Nanobody variants against a HicB-like antitoxin

The surface covered by this nanobody combined a long loop, a short strand and one face of a helix, with exposed phenylalanines among charged and polar side chains. It belonged to a protein containing the HicB-like antitoxin domain of a toxin-antitoxin system. All structures and binding effects described here were predicted by a model, and none was measured in a laboratory.

Target sequence: MSTIYRVDVHRDGRWWMIRVPELDGYVDATGARFPDEAITQARRYADINREARDFICSVTDSAPSAVGLDVHVTVDYKDDLISAAANIAKLKARAAEMENEAQAESRRVARQLAGRGVPLRDIGAILDVSYQRADQLVKSD

Starting nanobody: QLQLVESGGGLVQAGGSMRLSCAASRNIERLAVGWHRQAPGKQRELVAKIYRIQGMYADSVKGRFTISRDNTKNTVYLQMNSLKVEDTAVYYCAAGKTFGKLDYWGQGTQVTVSS

Modelled complex:
């Protein structure tokens, strides 16, 4: 069973500032407590989850597997750029799908041309691919 | 192995200030570091601990003591203000992966507060 912590992240100077509000004023088993907000930081965006988990584990003396994160990131008090980045991922997925469709059609056309006796060199020129790629499209892919 | 060496202890009058240092033999940036103390006839008790930039304190020293670190010097500091006679103890620096697993301990430095 894991505990899920809210993690609020914002950019401040060269740092991603990481706040775990559920640990504000936290008192551990020895009676030690935070004086103010429970805050840590990361240099790189990619390190935020690791730094947050390490912080929570260090404070609560928990195993990493017992800690879940609910991360909310802002830049200039807004998440619109983070949302825009998610749209980029959607665009990339659509592009990959279109590439797969083009590959499937290329195999179909290459095989039909070969079945009609068109040489591999000419199939490559028709499909704008190398001789080696045309061979692959006709034979194995 | 990690080695921890405390310094800065000594004799001080009540109401005074003192700063302890804990120098580490290697990088401690990813470690939890704490100060503990043991007065004669008493059990060792936590004073303060720090992970990254965040410090935590025992109630008996809150508002009077401040823990901080300088990772470029592999050193953790304990600033002790408004000292009381009951702060008299041997102060130990300790470090580990988490606050509950402090595997490395220094030899201690004596702090004596006179009235």
């Amino acid at each position: 069973m894991s505990t899920i912590y809210r993690v609020d992240v914002h950019r401040d100077g060269r740092w991603w500032m990481i706040r775990v509000p559920e640990l504000d004023g936290y008192v551990d088993a020895t009676g030690a407590r935070f004086p103010d907000e429970a805050i840590t930081q990361a240099r790189r965006y990619a390190d935020i989850n690791r730094e947050a988990r390490d912080f929570i584990c260090s404070v609560t003396d928990s195993a990493p597997s017992a800690v879940g994160l609910d991360v909310h990131v802002t830049v200039d008090y807004k998440d619109d750029l983070i949302s825009a980045a998610a749209n980029i991922a959607k665009l990339k997925a659509r592009a990959a799908e279109m590439e797969n469709e083009a590959q499937a059609e290329s195999r179909r056309v290459a095989r039909q041309l070969a079945g009609r006796g068109v040489p591999l060199r000419d199939i490559g020129a028709i499909l704008d691919v190398s001789y080696q790629r045309a061979d692959q499209l006709v034979k194995s892919d | 192995q990690l080695q921890l060496v405390e310094s800065g202890g000594g004799l001080v009058q009540a109401g005074g200030s003192m700063r302890l240092s804990c120098a580490a033999s290697r990088n401690i940036e990813r470690l939890a570091v704490g100060w503990h103390r043991q007065a004669p006839g008493k059990q060792r008790e936590l004073v303060a601990k720090i992970y990254r930039i965040q410090g935590m304190y025992a109630d008996s020293v809150k508002g009077r003591f401040t823990i901080s670190r300088d990772n470029t010097k592999n050193t953790v500091y304990l600033q002790m203000n408004s000292l009381k006679v009951e702060d008299t103890a041997v102060y130990y620096c300790a470090a580990g992966k988490t606050f509950g697993k402090l595997d490395y301990w220094g030899q201690g430095t004596q702090v004596t507060v006179s009235s």

Numbering runs sequentially along each chain, without an antibody scheme. At the start, the binder's CDR2 lay against the target's loop around F34, its strand at I39 to Q41 and its helix around F55. CDR1 met that helix near target R50 and D54, and CDR3 near target S58 and V59. Each variant was made from, and compared with, the best design so far, called the baseline. Replacements always refer to the binder.

R30Y in CDR1 and F99M in CDR3 together scored far above the starting design. Binder R30 had formed a salt bridge with target D54 while sitting near the like charge of target R50, whereas tyrosine only grazed target E51. Methionine kept the phenylalanine's packing against target S58 and V59 and added a backbone hydrogen bond to that serine. Less repulsion or a better seated CDR3 could have helped, but this variant did not separate them. Both replacements entered the baseline.

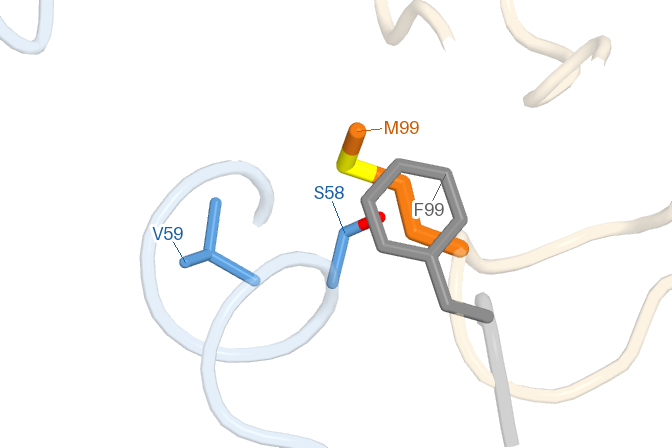
F99M is shown with the old side chain in gray, the new one in orange, and target S58 and V59 in blue. In every panel, a dashed line is a polar contact in that particular model; the description keeps to bonds found in a majority of the models.

With M56F in CDR2, predicted affinity decreased sharply. The methionine had nestled among target D28, A32, R33, F34 and V59, and the variant could not be placed reliably on the target. A rigid ring probably fitted this space less well than a flexible chain. Methionine was retained.

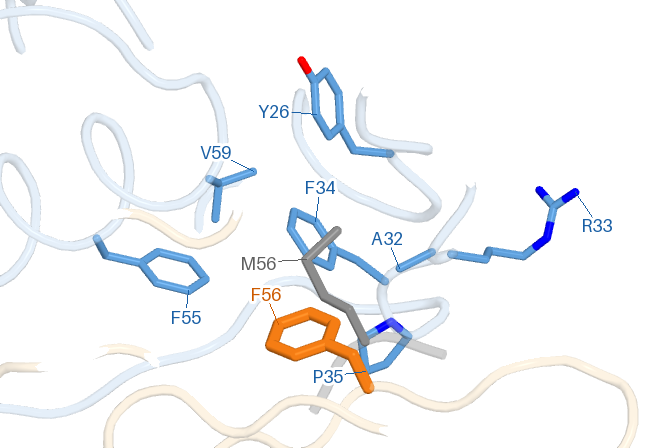
M56F is shown among target Y26, A32, R33, F34, P35, F55 and V59.

The CDR2 variant A58Y was predicted to bind far worse than the baseline. Alanine had just brushed target A32, while tyrosine rested against target G31. Binder R52 gained packing with target E51, but binder I53 lost its contact with target I39, as did binder M99 with target V59. The larger side chain may have nudged the whole nanobody out of position, and it was not kept.

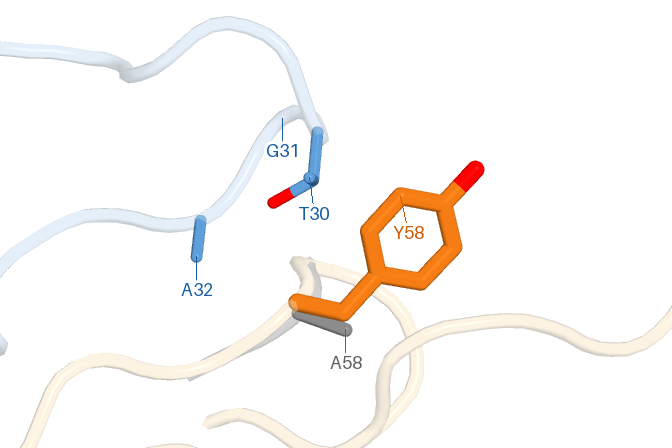
A58Y is shown beside target T30, G31 and A32.

Pairing I53N with Q54V in CDR2 gave a variant expected to be a much weaker binder. Isoleucine had lain along target I39, T40 and Q41; asparagine hydrogen-bonded to the threonine and packed only against the glutamine. At binder position 54, valine touched target F34, T40 and F55 but could not reproduce glutamine's hydrogen bond to the backbone of target E37. Either lost interaction could have mattered, and neither replacement was adopted.

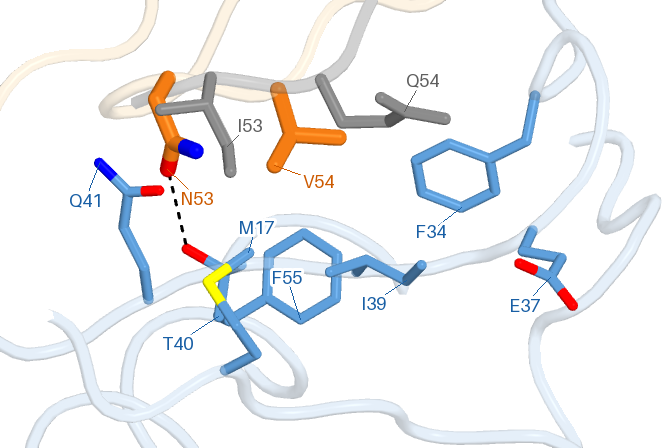
I53N and Q54V are shown with target M17, F34, E37, I39, T40, Q41 and F55.

Y57T in CDR2, combined with G100H in CDR3, scored far below the baseline. Binder Y57 had leaned on target P35 and shared a main-chain hydrogen bond with target R33, while binder G100 had made only glancing contact with target S58. No dependable binding arrangement emerged, so loss of the ring could not be distinguished from crowding at the glycine. The baseline stood.

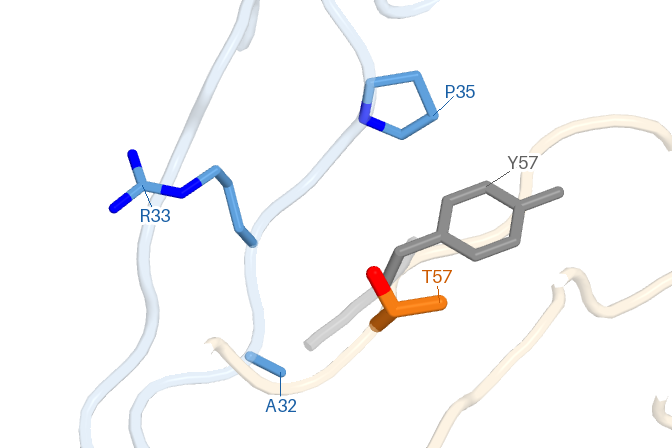
Y57T is shown next to target A32, R33 and P35.

When K49N and I53F were made together in CDR2, predicted affinity decreased greatly. Binder K49 had formed a salt bridge with target D28, which neutral asparagine cannot do, and phenylalanine added bulk where isoleucine had fitted against the target's strand. Both were plausible causes, although the variant's placement was too uncertain to tell. Both replacements were dropped.

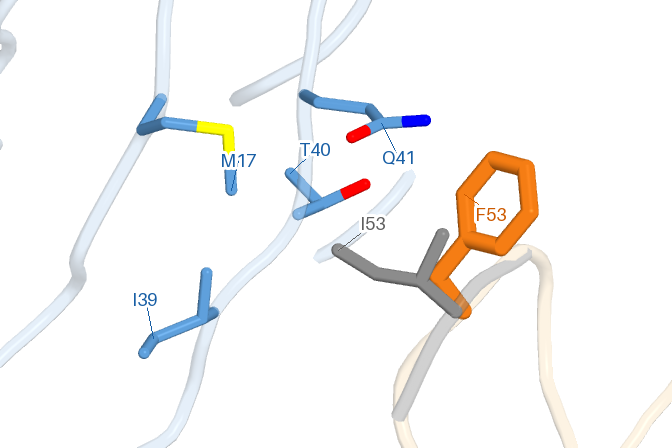
I53F, laid onto the earlier design's pose, is shown with target M17, I39, T40 and Q41.

Q54M alone was predicted to bind much worse. This CDR2 glutamine had touched target F34 and hydrogen-bonded to the backbone of target E37. Methionine spread across target F34, P35, I39 and F55 without making such a bond. Wider hydrophobic contact apparently did not compensate for an amide able to pair with the target's backbone, and glutamine stayed.

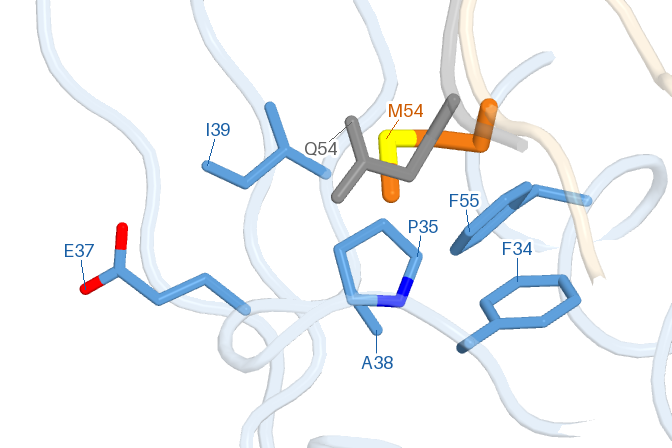
Q54M is shown among target F34, P35, E37, A38, I39 and F55.

The CDR2 replacement M56D scored far below the baseline and was set aside. The model found no convincing way to dock this variant. Aspartate would have put a short, charged group near target F34 and the acidic target D28. Taken with M56F, this suggested that the site favored a side chain both nonpolar and flexible.

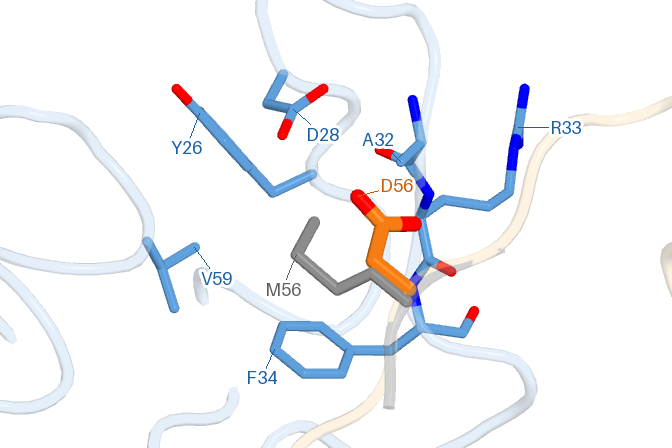
M56D, laid onto the earlier design's pose, is shown with target Y26, D28, A32, R33, F34 and V59.

A variant carrying Y30H in CDR1 and Y51K in CDR2 was expected to be a far weaker binder. Binder Y30 had scarcely reached target E51, whereas binder Y51 had rested on target F55 and S58. Losing that aromatic cover over the helix seemed the likelier cause, but the replacements were not tried separately and the modelled complex was unreliable. Both tyrosines remained.

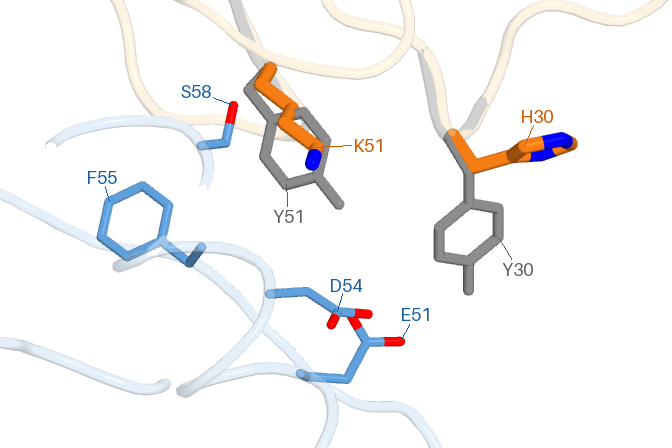
Y30H and Y51K, laid onto the earlier design's pose, are shown with target E51, D54, F55 and S58.

With G55P in CDR2, predicted affinity increased. Glycine had skimmed target R33, F34 and P35, and proline settled against the last of these. Binder Q54 gained contact with target F55 but lost its hydrogen bond to target E37, and binder M56 exchanged target V59 for target Y26. Farther away, binder Y30 packed against target E51, while framework L46 of the binder left target T30. Proline may have helped by adding nonpolar contact and stiffening the loop. G55P joined the baseline.

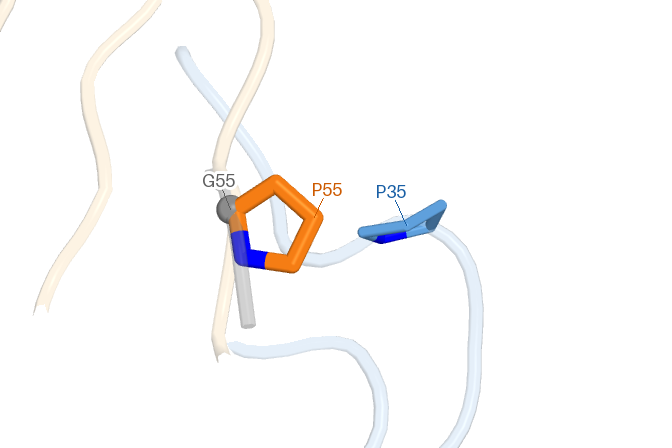
G55P is shown beside target P35.

Y57R in CDR2 was predicted to bind far worse than this new baseline. Arginine preserved the main-chain hydrogen bond with target R33 but gave up tyrosine's packing against target P35. Binder Y30 also lost its hold on target E51 and binder M56 left target Y26, although binder L46 gained target A32. The ring probably suited the target's proline better than a positive charge placed near target R33. Tyrosine was kept.

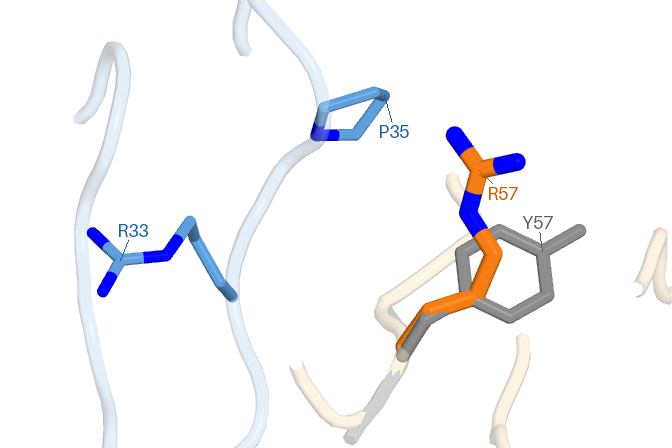
Y57R is shown with target R33 and P35.

Q54V, this time on its own, scored far below the baseline and was discarded. In the proline-containing CDR2, glutamine had touched target F34 and F55 and hydrogen-bonded to the backbone of target I39. The valine variant had no trustworthy placement. Like methionine, valine lacks a polar tip, which again pointed to a role for the amide.

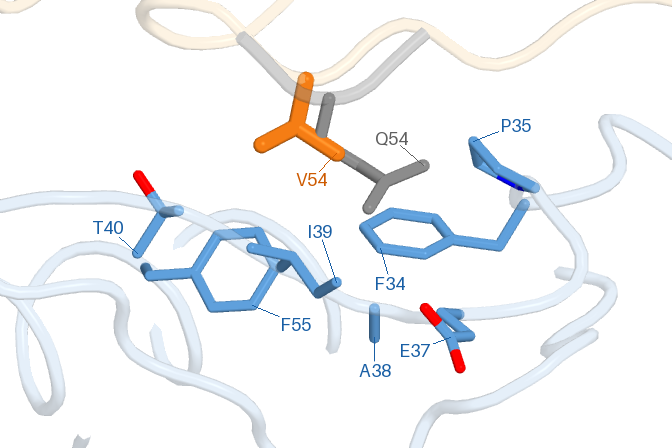
Q54V is shown among target F34, P35, E37, A38, I39, T40 and F55.

After the CDR3 replacements T98R and M99Q, predicted affinity decreased steeply. Binder T98 had sat against target S58, and binder M99 had reached target F34 while its backbone hydrogen-bonded to the same serine. The variant's position on the target was uncertain. Arginine's bulk or glutamine's polarity might have unsettled this close approach, and neither was carried forward.

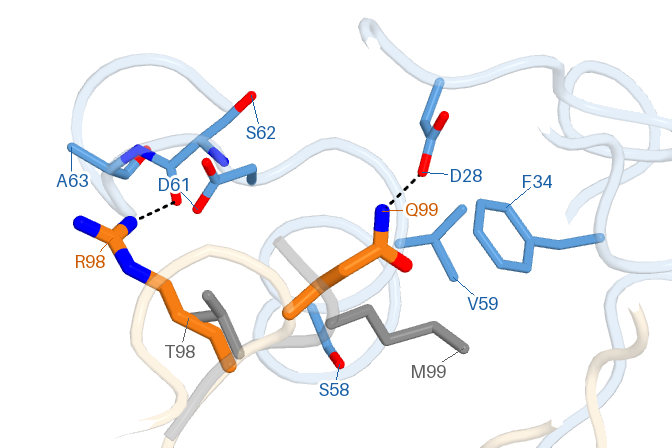
T98R and M99Q are shown with target D28, F34, S58, V59, D61, S62 and A63.

Combining K97R and T98H in CDR3 produced what was expected to be a much weaker binder. Arginine, like lysine, hardly touched target S58, and histidine packed against that residue as threonine had. The losses lay elsewhere: the main-chain hydrogen bond between binder M99 and target S58, and the packing of binder Y30 against target E51. CDR3 may have shifted, though this pair alone could not show which replacement was responsible. The baseline was unchanged.

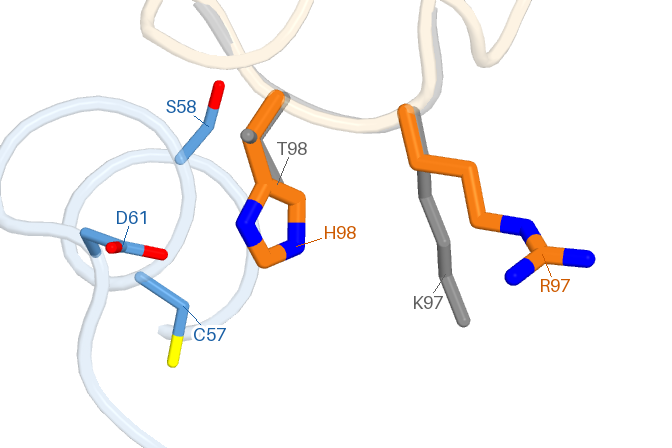
K97R and T98H are shown near target C57, S58 and D61.

Q54M in CDR2 with K97V in CDR3 was predicted to bind far worse. Methionine contacted target F34, P35, E37, A38, I39 and F55, but the hydrogen bond to the target's backbone was gone. Valine stayed at the fringe of target S58. Binder Y30 lost its contacts with target E51, where binder R52 gained packing, and binder I53 left target I39. The result agreed with Q54M alone and left the effect of K97V unknown. Neither was retained.

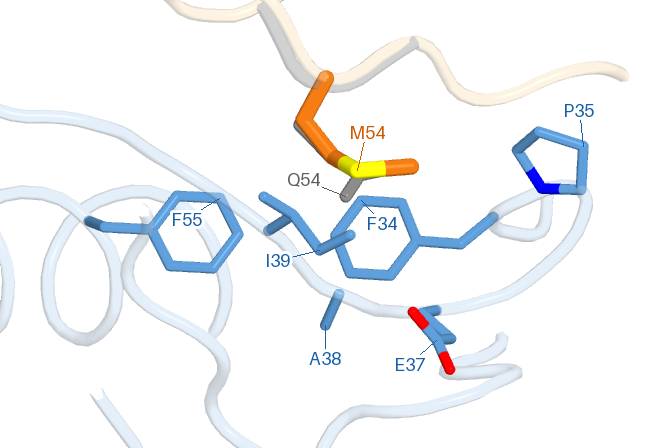
Q54M is shown with target F34, P35, E37, A38, I39 and F55.

E29D and Y30R in CDR1 scored about level with the baseline, which stayed in place. Neither acid at binder position 29 made steady contact with the target. Tyrosine had packed against and hydrogen-bonded to target E51, while arginine formed salt bridges with target E51 and D54 near the like charge of target R50. These interactions may have been of similar worth. That hinted that F99M had mattered more than R30Y in the first variant, although other replacements clouded the comparison.

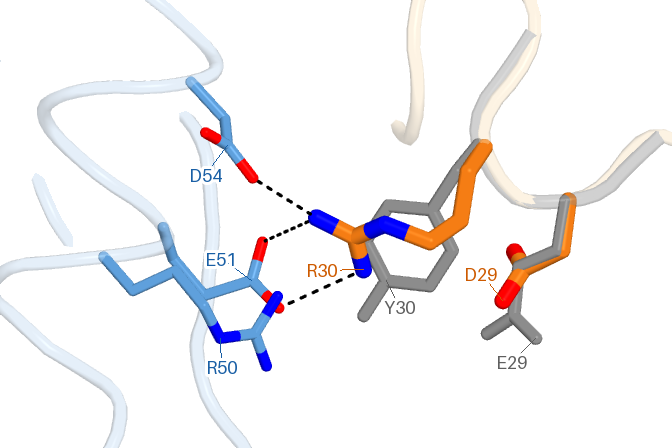
E29D and Y30R are shown with target R50, E51 and D54.

For T98H alone in CDR3, predicted affinity decreased greatly, and threonine was kept. Both side chains lay against target S58, so the contacts did not explain the result. It did show that histidine could cause a large predicted loss without K97R.

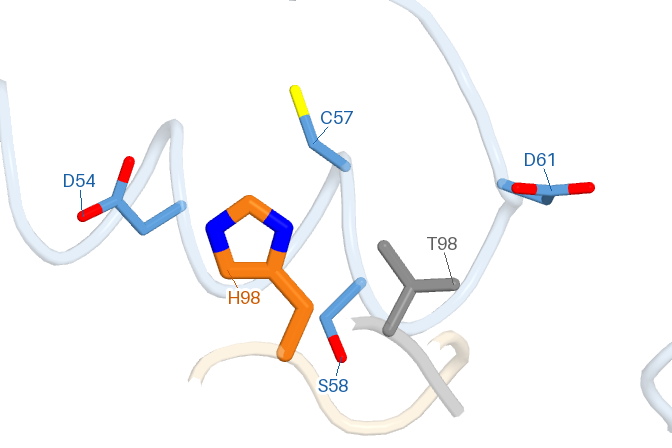
T98H is shown beside target D54, C57, S58 and D61.

The best design overall carried R30Y, G55P and F99M. It scored far above the starting nanobody, and its interface was predicted with confidence.

Final nanobody: QLQLVESGGGLVQAGGSMRLSCAASRNIEYLAVGWHRQAPGKQRELVAKIYRIQPMYADSVKGRFTISRDNTKNTVYLQMNSLKVEDTAVYYCAAGKTMGKLDYWGQGTQVTVSS

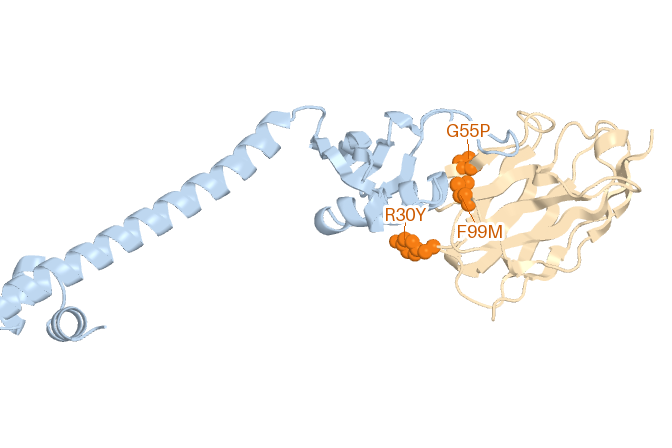
The whole final complex is shown with the target in pale blue, the binder in pale orange, and the side chains that differ from the start as orange spheres.

Against this target, the predictions favored an interface carried by a closely fitted CDR2. The clearest preferences in the binder were glutamine at 54 to hydrogen-bond to the target's backbone, proline at 55 and tyrosine at 57 against target P35, flexible, nonpolar methionine at 56 beside target F34, and a small residue at 58. Binder Y51 on the helix, I53 on the strand and K49 opposite target D28 also appeared worth keeping, though they were only changed alongside other positions. The salt bridges from binder R52 and D59 to target E51 and R33, respectively, went untested.

In CDR3, the predictions favored threonine at 98 and, less certainly, methionine at 99, with the backbone close to target S58. Binder position 30 seemed to accept tyrosine or arginine. The changes to avoid were trading the amide at 54 for hydrophobic contact, putting a ring or an acid at 56, replacing the ring at 57, and adding bulk at 58 or 98.